User: The target is SecB from Pseudomonas, a chaperone of bacterial protein export, and the design is a 72-residue minibinder.

Target sequence: MKINIIDSRVTELYFSPSKIDGSTEEMNESLKGSATFKARVEFSEKNFFVVFALTLHLDEEVVIKLGYKSRFETDNEIDEEFKSSNFPYVNAPAIAYPFLRAFVANITLSSGYAPVMLPSVNFVAMKDKVMAESGR

Starting binder: MEFEAPDELTWEQILELQAFIDYQVMRAQFRAAGYSDEAIERLLRAYREQIESGKYYFDPETGRIVPRRTLQ

Co-folded model of the target and the binder:
């Protein structure tokens, strides 16, 4: 089966000062708590989509919330064998992630901040979470 | 970009694939934004060094940034 990444689209972008719920230096300066990341997959005939959701805190009062959807196209209809394989939950997220990473680096740099380079994701280890988020 | 689906990939193979795509995508996007080739190469080098130093990663269980386990 041949698979192409076709395009990626921002589905949600919030980039604004956010004084979240009495947020403090503690929430914003901890790199451990500075971002959250989720991934899931949607299927439709000869297309499937890797959908990322990212929340990123840049400093004590700035947040980015980003939905980012990458479209993959197959040369054959997607069946249960494919939906049960590793490709949509491991390989495809790994292929799509660099596009998200580049977008984040671009918008942070272009918005007057130091560019943010998102850390690595072990999609092999994340497979079960991605499947669960995809209803599988 | 076109891919063929191998049955399974190891973590090392995933990292190699991501590094290849990172270079292609980031170079193209920064060039389109008007950065010089020299500036792009500096950004890509700094990016690669940051990732390979490995201080932080997204935890697969929680999806939050955590420091890399020391290894000792």
């Amino acid at each position: 089966m041949k698979i192409n990444i076709i395009d990626s689209r921002v589905t949600e972008l919030y980039f604004s000062p956010s004084k979240i719920d009495g947020s403090t230096e503690e929430m914003n300066e901890s790199l451990k708590g500075s971002a959250t990341f989720k991934a899931r997959v949607e299927f439709s005939e000869k297309n499937f989509f890797v959908v990322f959701a990212l929340t990123l805190h840049l400093d004590e009062e700035v947040v980015i919330k980003l939905g980012y959807k990458s479209r993959f196209e197959t040369d054959n209809e997607i069946d249960e064998e494919f939906k049960s394989s590793n490709f949509p939950y491991v390989n495809a997220p790994a292929i799509a992630y660099p596009f998200l990473r580049a977008f984040v680096a671009n918008i942070t740099l272009s918005s007057g901040y130091a560019p943010v380079m998102l850390p690595s994701v072990n999609f092999v280890a994340m497979k079960d979470k991605v499947m669960a988020e995809s209803g599988r | 970009m076109e891919f063929e689906a191998p049955d399974e990939l190891t973590w090392e193979q995933i990292l190699e694939l991501q590094a290849f795509i990172d270079y292609q995508v980031m170079r193209a996007q920064f060039r389109a934004a008007g950065y010089s080739d020299e500036a792009i190469e500096r950004l890509l080098r700094a990016y690669r060094e940051q990732i390979e130093s490995g201080k932080y990663y997204f935890d697969p269980e929680t999806g939050r940034i955590v420091p890399r386990r020391t290894l000792q």

What is the site like?

Expert: It combines a largely nonpolar helical face, around target Ile95, Pro98 and Ala102, with exposed strand edges and a loop from Pro115 to Asn122. All structures and binding effects here are computed predictions, not experimental measurements. Each mutant carries swaps in the binder and is compared with the running best, initially the starting design.

User: True or false: Leu17Ile+Arg64Pro strengthens binding.

Expert: False; predicted binding weakens. Originally, binder Leu17 rests on target Ile95 and binder Arg64 on target Thr36. The mutant has no reliable pose. Proline lacks a backbone NH and may disrupt the binder's third strand.

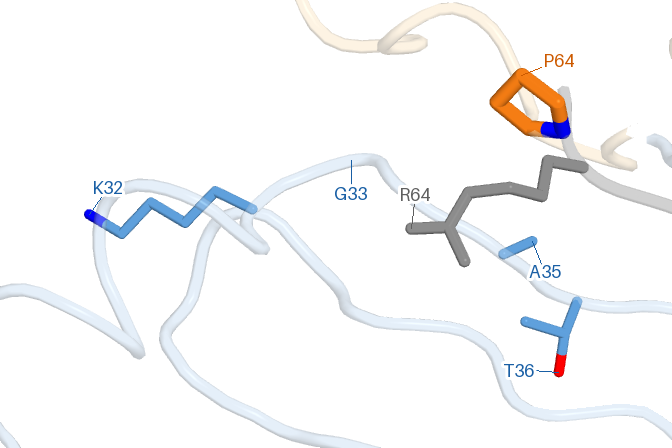
Arg64Pro near target Ala35 and Thr36, with the old side chain gray, the new one orange and target residues blue. Throughout, dashed lines are the polar contacts of just the one model drawn; the text follows the consensus of the predictions, so the two can differ.

User: If the binder carried Trp11Val+Gln18Trp+Pro60Asp, would binding get stronger?

Expert: No, it is predicted to weaken. Binder Trp11 and Pro60 touch target Val121 and Ala125 respectively, while binder Gln18 hydrogen-bonds to the backbone of target Ala94. The mutant's placement is too uncertain to show what replaces these contacts.

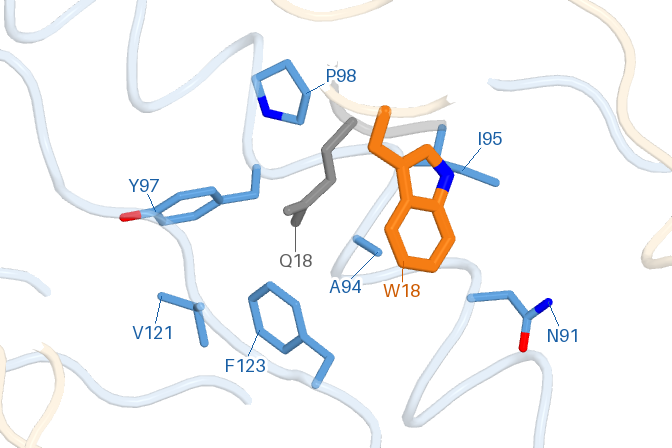
Gln18Trp near target Ala94, Tyr97 and Pro98.

User: What would you expect from Gln18His+Tyr47Leu?

Expert: Expect weaker binding, likely. Binder Tyr47 hydrogen-bonds to target Arg101, which leucine's side chain cannot do, and histidine may fit poorly beside target Ala94. Without a trustworthy pose, both explanations are guesses.

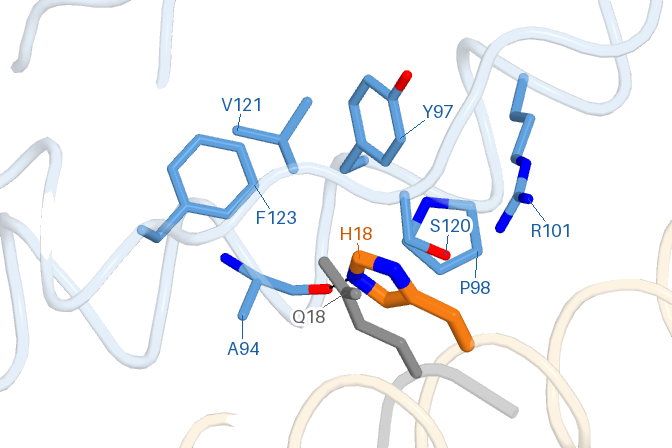
Gln18His near target Ala94, Pro98 and Val121.

User: What does Phe3Tyr+Ile51Ser do to affinity?

Expert: Reduces it, in the prediction. Binder Phe3 lies against target Ile95, while binder Ile51 only grazes the target loop. A hydroxyl may be unwelcome in Phe3's nonpolar surroundings, but the mutant cannot be placed reliably.

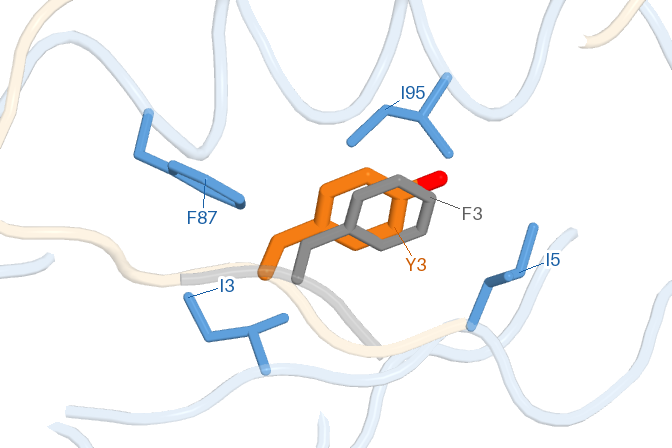
Phe3Tyr near target Ile3, Phe87 and Ile95.

User: Is Val25Ile+Tyr57Phe+Arg64Lys tolerated without loss of affinity?

Expert: No, predicted affinity falls, conservative though the swaps are. Binder Val25 meets target Phe99, binder Tyr57 skims target Pro119, and binder Arg64 touches target Thr36. No dependable arrangement emerges, so the cause is unclear.

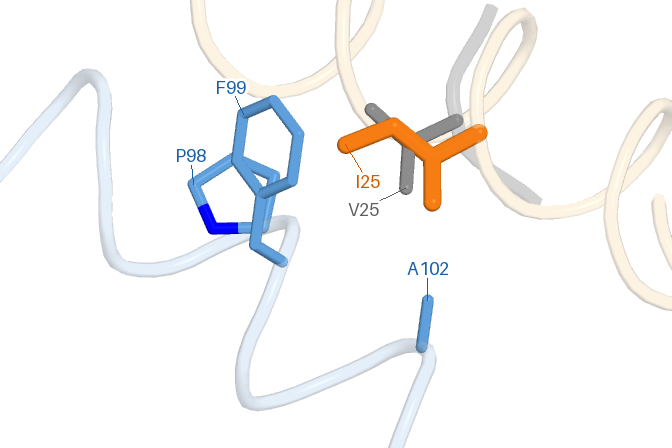
Val25Ile near target Pro98, Phe99 and Ala102.

User: True or false: Phe3His+Phe30Trp strengthens binding.

Expert: False; modelled binding gets weaker. Binder Phe3 covers target Ile95, and binder Phe30 covers target Ala105 and Asn106. Histidine is more polar and tryptophan bulkier, so either might fit badly, though the new pose is uncertain.

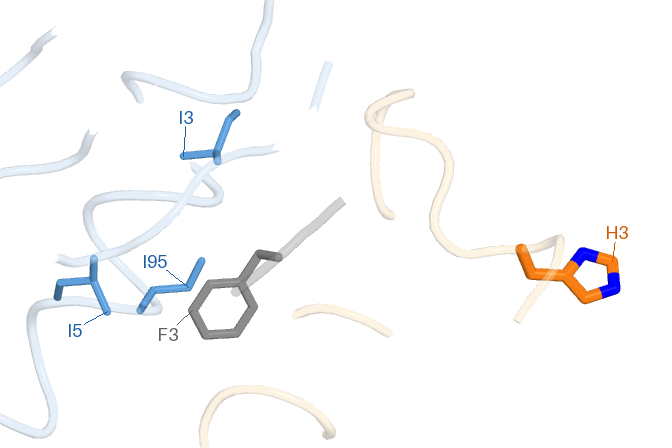
Phe3His, laid onto the earlier design's pose, near target Ile3, Ile5 and Ile95.

User: Would Met26Phe+Pro60Glu make binding stronger?

Expert: Yes, it is predicted to, and this becomes the running best. Binder Phe26 keeps methionine's contacts with target Ala102 and Met117 and adds Ala105; small alanines plausibly leave room for a ring. Binder Glu60 trades proline's packing on target Ala125 and Met126 for a hydrogen bond from its backbone to target Lys129. Either swap could drive the gain.

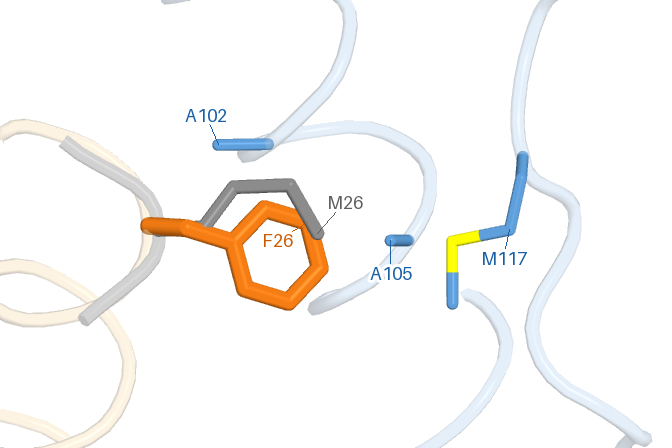
Met26Phe near target Ala102, Ala105 and Met117.

User: What would you expect from Glu2Arg+Ile65Thr?

Expert: Expect weaker binding. Binder Arg2 puts a positive charge beside target Lys2, where glutamate was complementary. Binder Thr65 keeps the backbone pairing with target Ala35 but loses isoleucine's contact with target Pro119. Repulsion and reduced packing may both contribute.

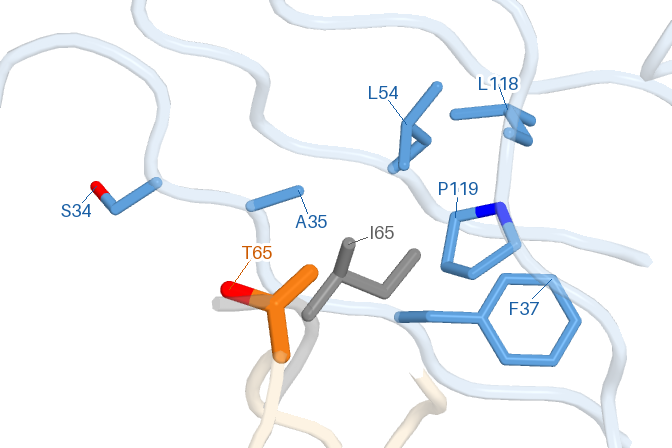
Ile65Thr near target Ala35, Phe37 and Pro119.

User: What does Gln50Glu+Tyr56Pro do to affinity?

Expert: Reduces the computed affinity. Binder Gln50 touches target Met117, and binder Tyr56 touches target Gly33 and Pro119, but neither replacement holds a lasting contact. A charge probably suits that methionine poorly, and proline may distort the binder's second strand.

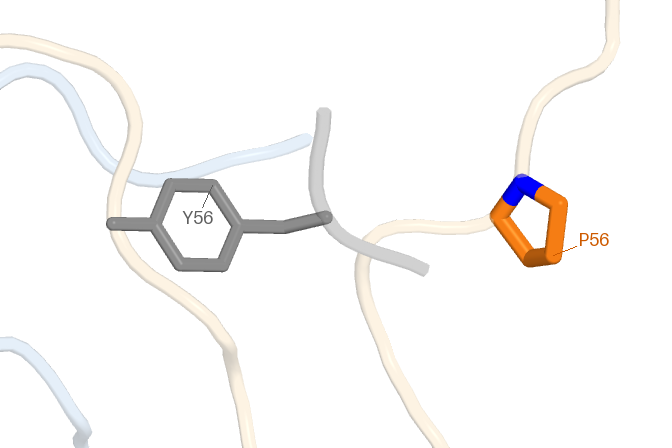
Tyr56Pro, with the old binder laid onto the new pose and no target residue close enough to draw.

User: Is Tyr47Asn+Ile51Gln tolerated?

Expert: Yes, predicted affinity even improves, making this the running best. Binder Asn47 gives up tyrosine's hydrogen bond to target Arg101 and now only brushes it, while binder Gln51 touches that arginine as isoleucine did. These contacts do not explain the gain. New polar links from binder Lys55 and Tyr56 to target Glu60 might contribute.

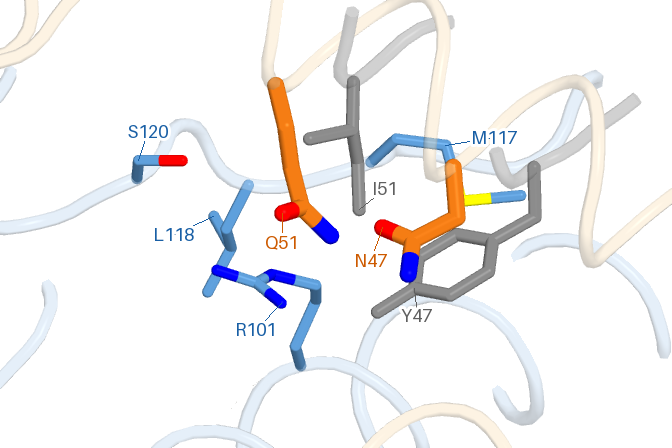
Tyr47Asn+Ile51Gln near target Arg101, Met117 and Ser120.

User: True or false: Ala46Met+Gln50Phe strengthens binding.

Expert: True, predicted binding improves, and both swaps join the running best. Binder Met46 reaches target Pro115, whereas alanine hardly touched the target. Binder Phe50 lies on target Met117 and Pro119 as glutamine did, probably matching their nonpolar surfaces better. Binder Gln51 also gains a hydrogen bond to the backbone of target Leu118.

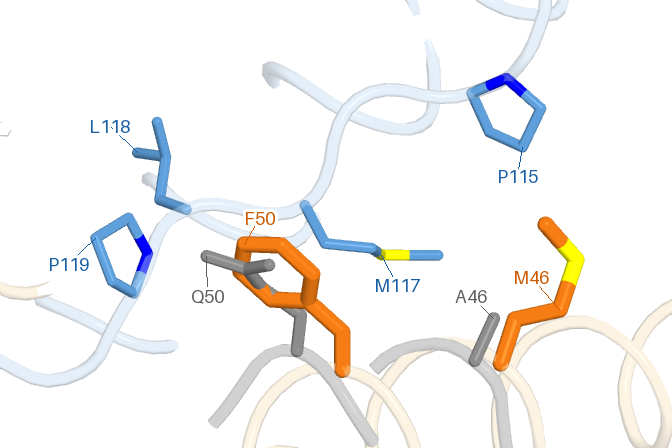
Ala46Met+Gln50Phe near target Pro115, Met117 and Pro119.

User: If the binder carried Glu4Arg+Val25Gln+Gln51Gly, would binding get stronger?

Expert: No, it is predicted to weaken sharply. Binder Gly51 loses glutamine's hydrogen bonds to target Leu118 and Ser120. Binder Arg4 brings a like charge near target Lys2, and binder Gln25 replaces valine with a polar group against target Phe99. All three are plausible costs.

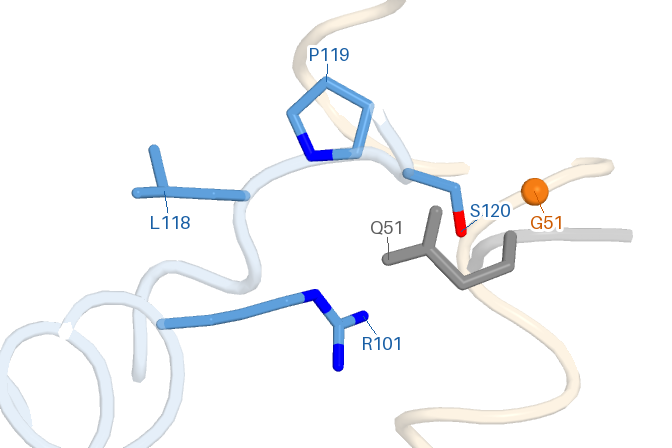
Gln51Gly near target Leu118, Pro119 and Ser120.

User: What would you expect from Gln18Phe+Glu60Phe?

Expert: Expect much weaker binding. Binder Phe18 gains packing on target Tyr97, Arg101 and Ser120 but loses the hydrogen bond to Ala94. Binder Phe60 keeps target Ala125 and loses Met126. Binder Trp11 also leaves target Ser120 and Val121, suggesting that the added bulk disturbs the surrounding fit.

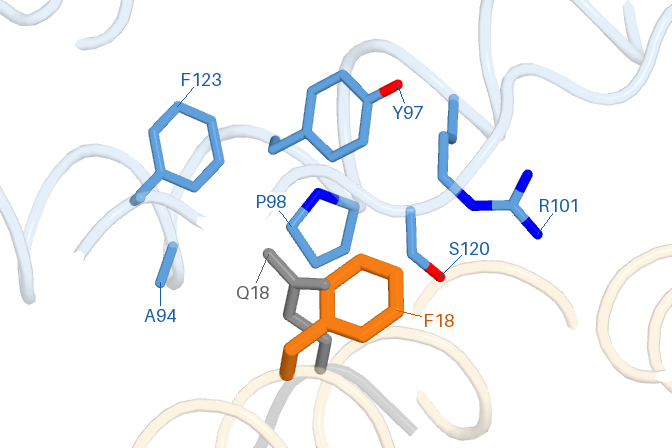
Gln18Phe near target Ala94, Tyr97, Pro98 and Arg101.

User: What does Phe3Val+Phe26Ile+Gln29Leu do to affinity?

Expert: Reduces it, as modelled. Binder Val3 retains phenylalanine's partners, and binder Leu29 adds target Asn106. Binder Ile26, however, keeps only target Ala102, dropping Arg101, Ala105 and Met117. Losing that ring's coverage is the likeliest cause, though it is not isolated.

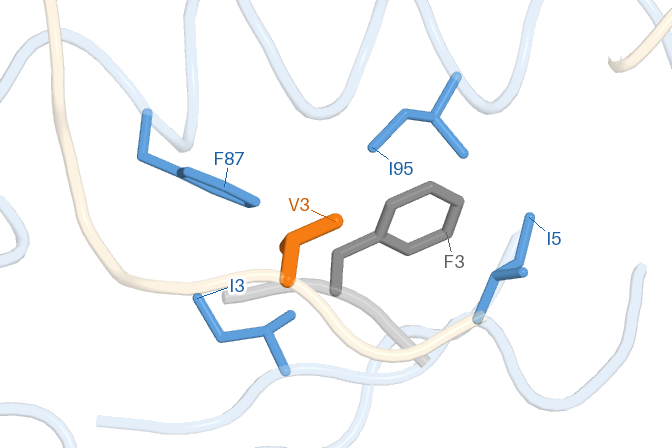
Phe3Val near target Ile3, Phe87 and Ile95.

User: Is Glu8Val+Leu43Asn tolerated?

Expert: No, predicted affinity drops. Binder Leu43 sits against target Leu109 and Pro115, a greasy patch that polar asparagine scarcely reaches and probably suits less well. Binder Val8 also loses glutamate's faint contact with target Asn86.

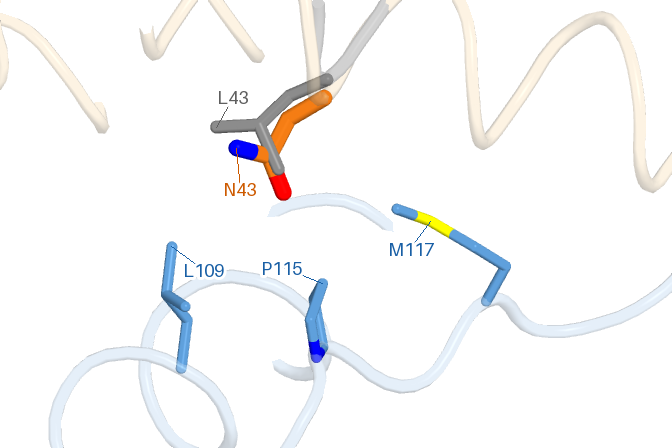
Leu43Asn near target Leu109, Pro115 and Met117.

User: True or false: Glu4Ile+Ile21Val strengthens binding.

Expert: False; computed binding gets weaker. Binder position 4 remains marginal to the interface. Binder Val21 keeps target Pro98 and Phe99 but no longer reaches Ile95, suggesting that it is too short.

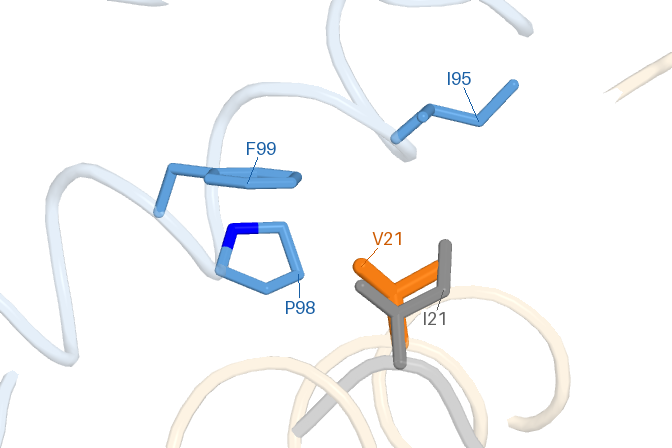
Ile21Val near target Ile95, Pro98 and Phe99.

User: Would Trp11Glu+Ile21Leu+Val25Ala make binding stronger?

Expert: Yes, in the prediction, and it becomes the running best. Binder Glu11 exchanges tryptophan's packing on target Ser120 and Val121 for a hydrogen bond to Asn122 and contact with Val124. Binder Leu21 keeps target Ile95 and Pro98 while releasing Phe99, and binder Ala25 touches both Pro98 and Phe99. The smaller residue may let the helix settle better, but the credit cannot be divided.

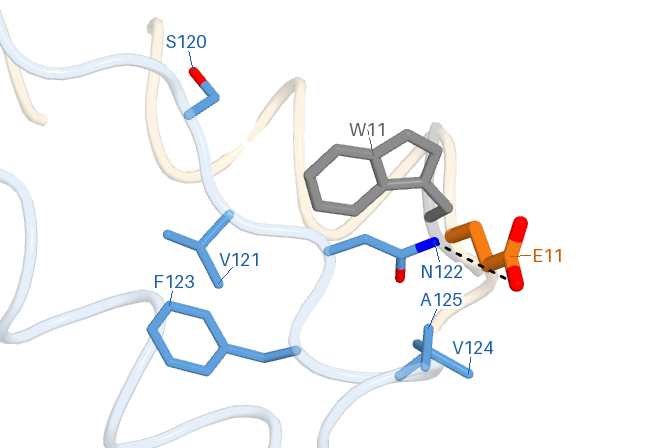
Trp11Glu near target Val121, Asn122 and Val124.

User: What would you expect from Asp7Ala+Leu43Trp?

Expert: Expect weaker binding. Binder Ala7 preserves the hydrogen bond from its backbone to target Asn91. Binder Trp43 adds target Met117 to leucine's contacts, but binder Met46 loses target Pro115 and binder Tyr35 loses its hydrogen bond to target Ser110. The large ring may crowd its neighbours.

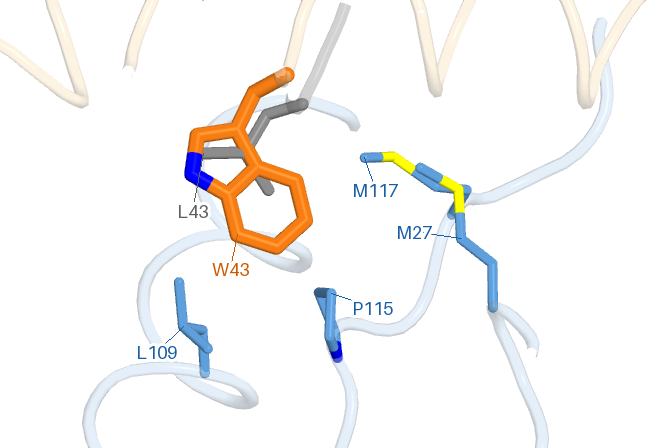
Leu43Trp near target Leu109, Pro115 and Met117.

User: What does Tyr35Phe+Val66Arg do to affinity?

Expert: Leaves predicted affinity about the same, so the running best stands. Binder Phe35 still rests on target Leu109 without the hydrogen bond to Ser110, suggesting that the hydroxyl is dispensable. Binder Val66 only grazes target Lys32, and arginine there finds no stable partner.

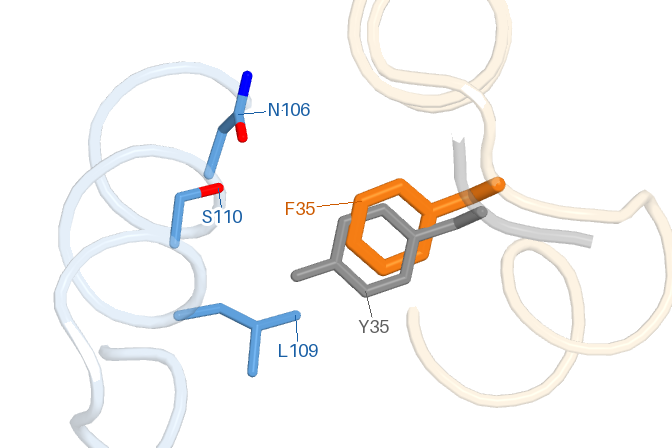
Tyr35Phe near target Asn106, Leu109 and Ser110.

User: Which design is best overall?

Expert: The one carrying Trp11Glu+Ile21Leu+Val25Ala+Met26Phe+Ala46Met+Tyr47Asn+Gln50Phe+Ile51Gln+Pro60Glu. It is predicted to bind far better than the start, with a confidently modelled interface.

Final binder: MEFEAPDELTEEQILELQAFLDYQAFRAQFRAAGYSDEAIERLLRMNREFQESGKYYFDEETGRIVPRRTLQ

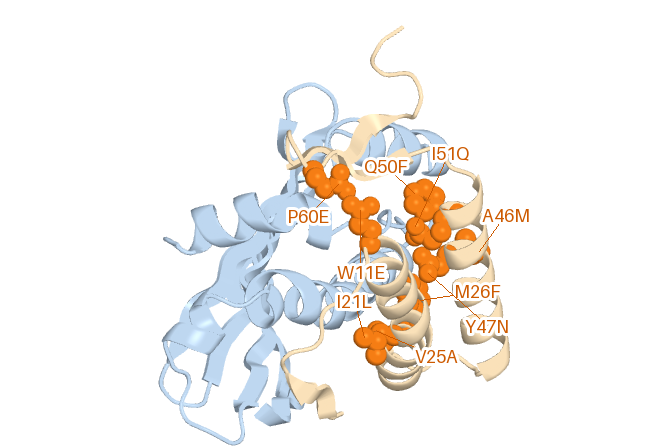
The final complex, with the target pale blue, the binder pale orange and side chains that differ from the start as orange spheres.

User: So what does this target want from a binder?

Expert: The predictions favor a nonpolar middle flanked by paired strands, although swaps always come in groups, so individual preferences are inferences. Binder Phe3 and Ile65 pair their backbones with target Ile3 and Ala35 while providing hydrophobic packing. On the target's helical face, the favored binder residues are a leucine at 21 long enough to reach target Ile95, a small alanine at 25 and an aromatic ring at 26. Binder Leu43, Met46 and Phe50 cover the nonpolar patch formed by target Leu109, Pro115, Met117 and Pro119.

Polar side chains are favored where they have partners: binder Glu11 with target Asn122, binder Gln18 and Gln51 with the target loop's backbone, and binder Asp22 with target Arg101. The predictions argue against positive charge near target Lys2, prolines in the binder's strands, rings at binder position 18, a much smaller residue at 51, and either a polar or an oversized side chain at 43.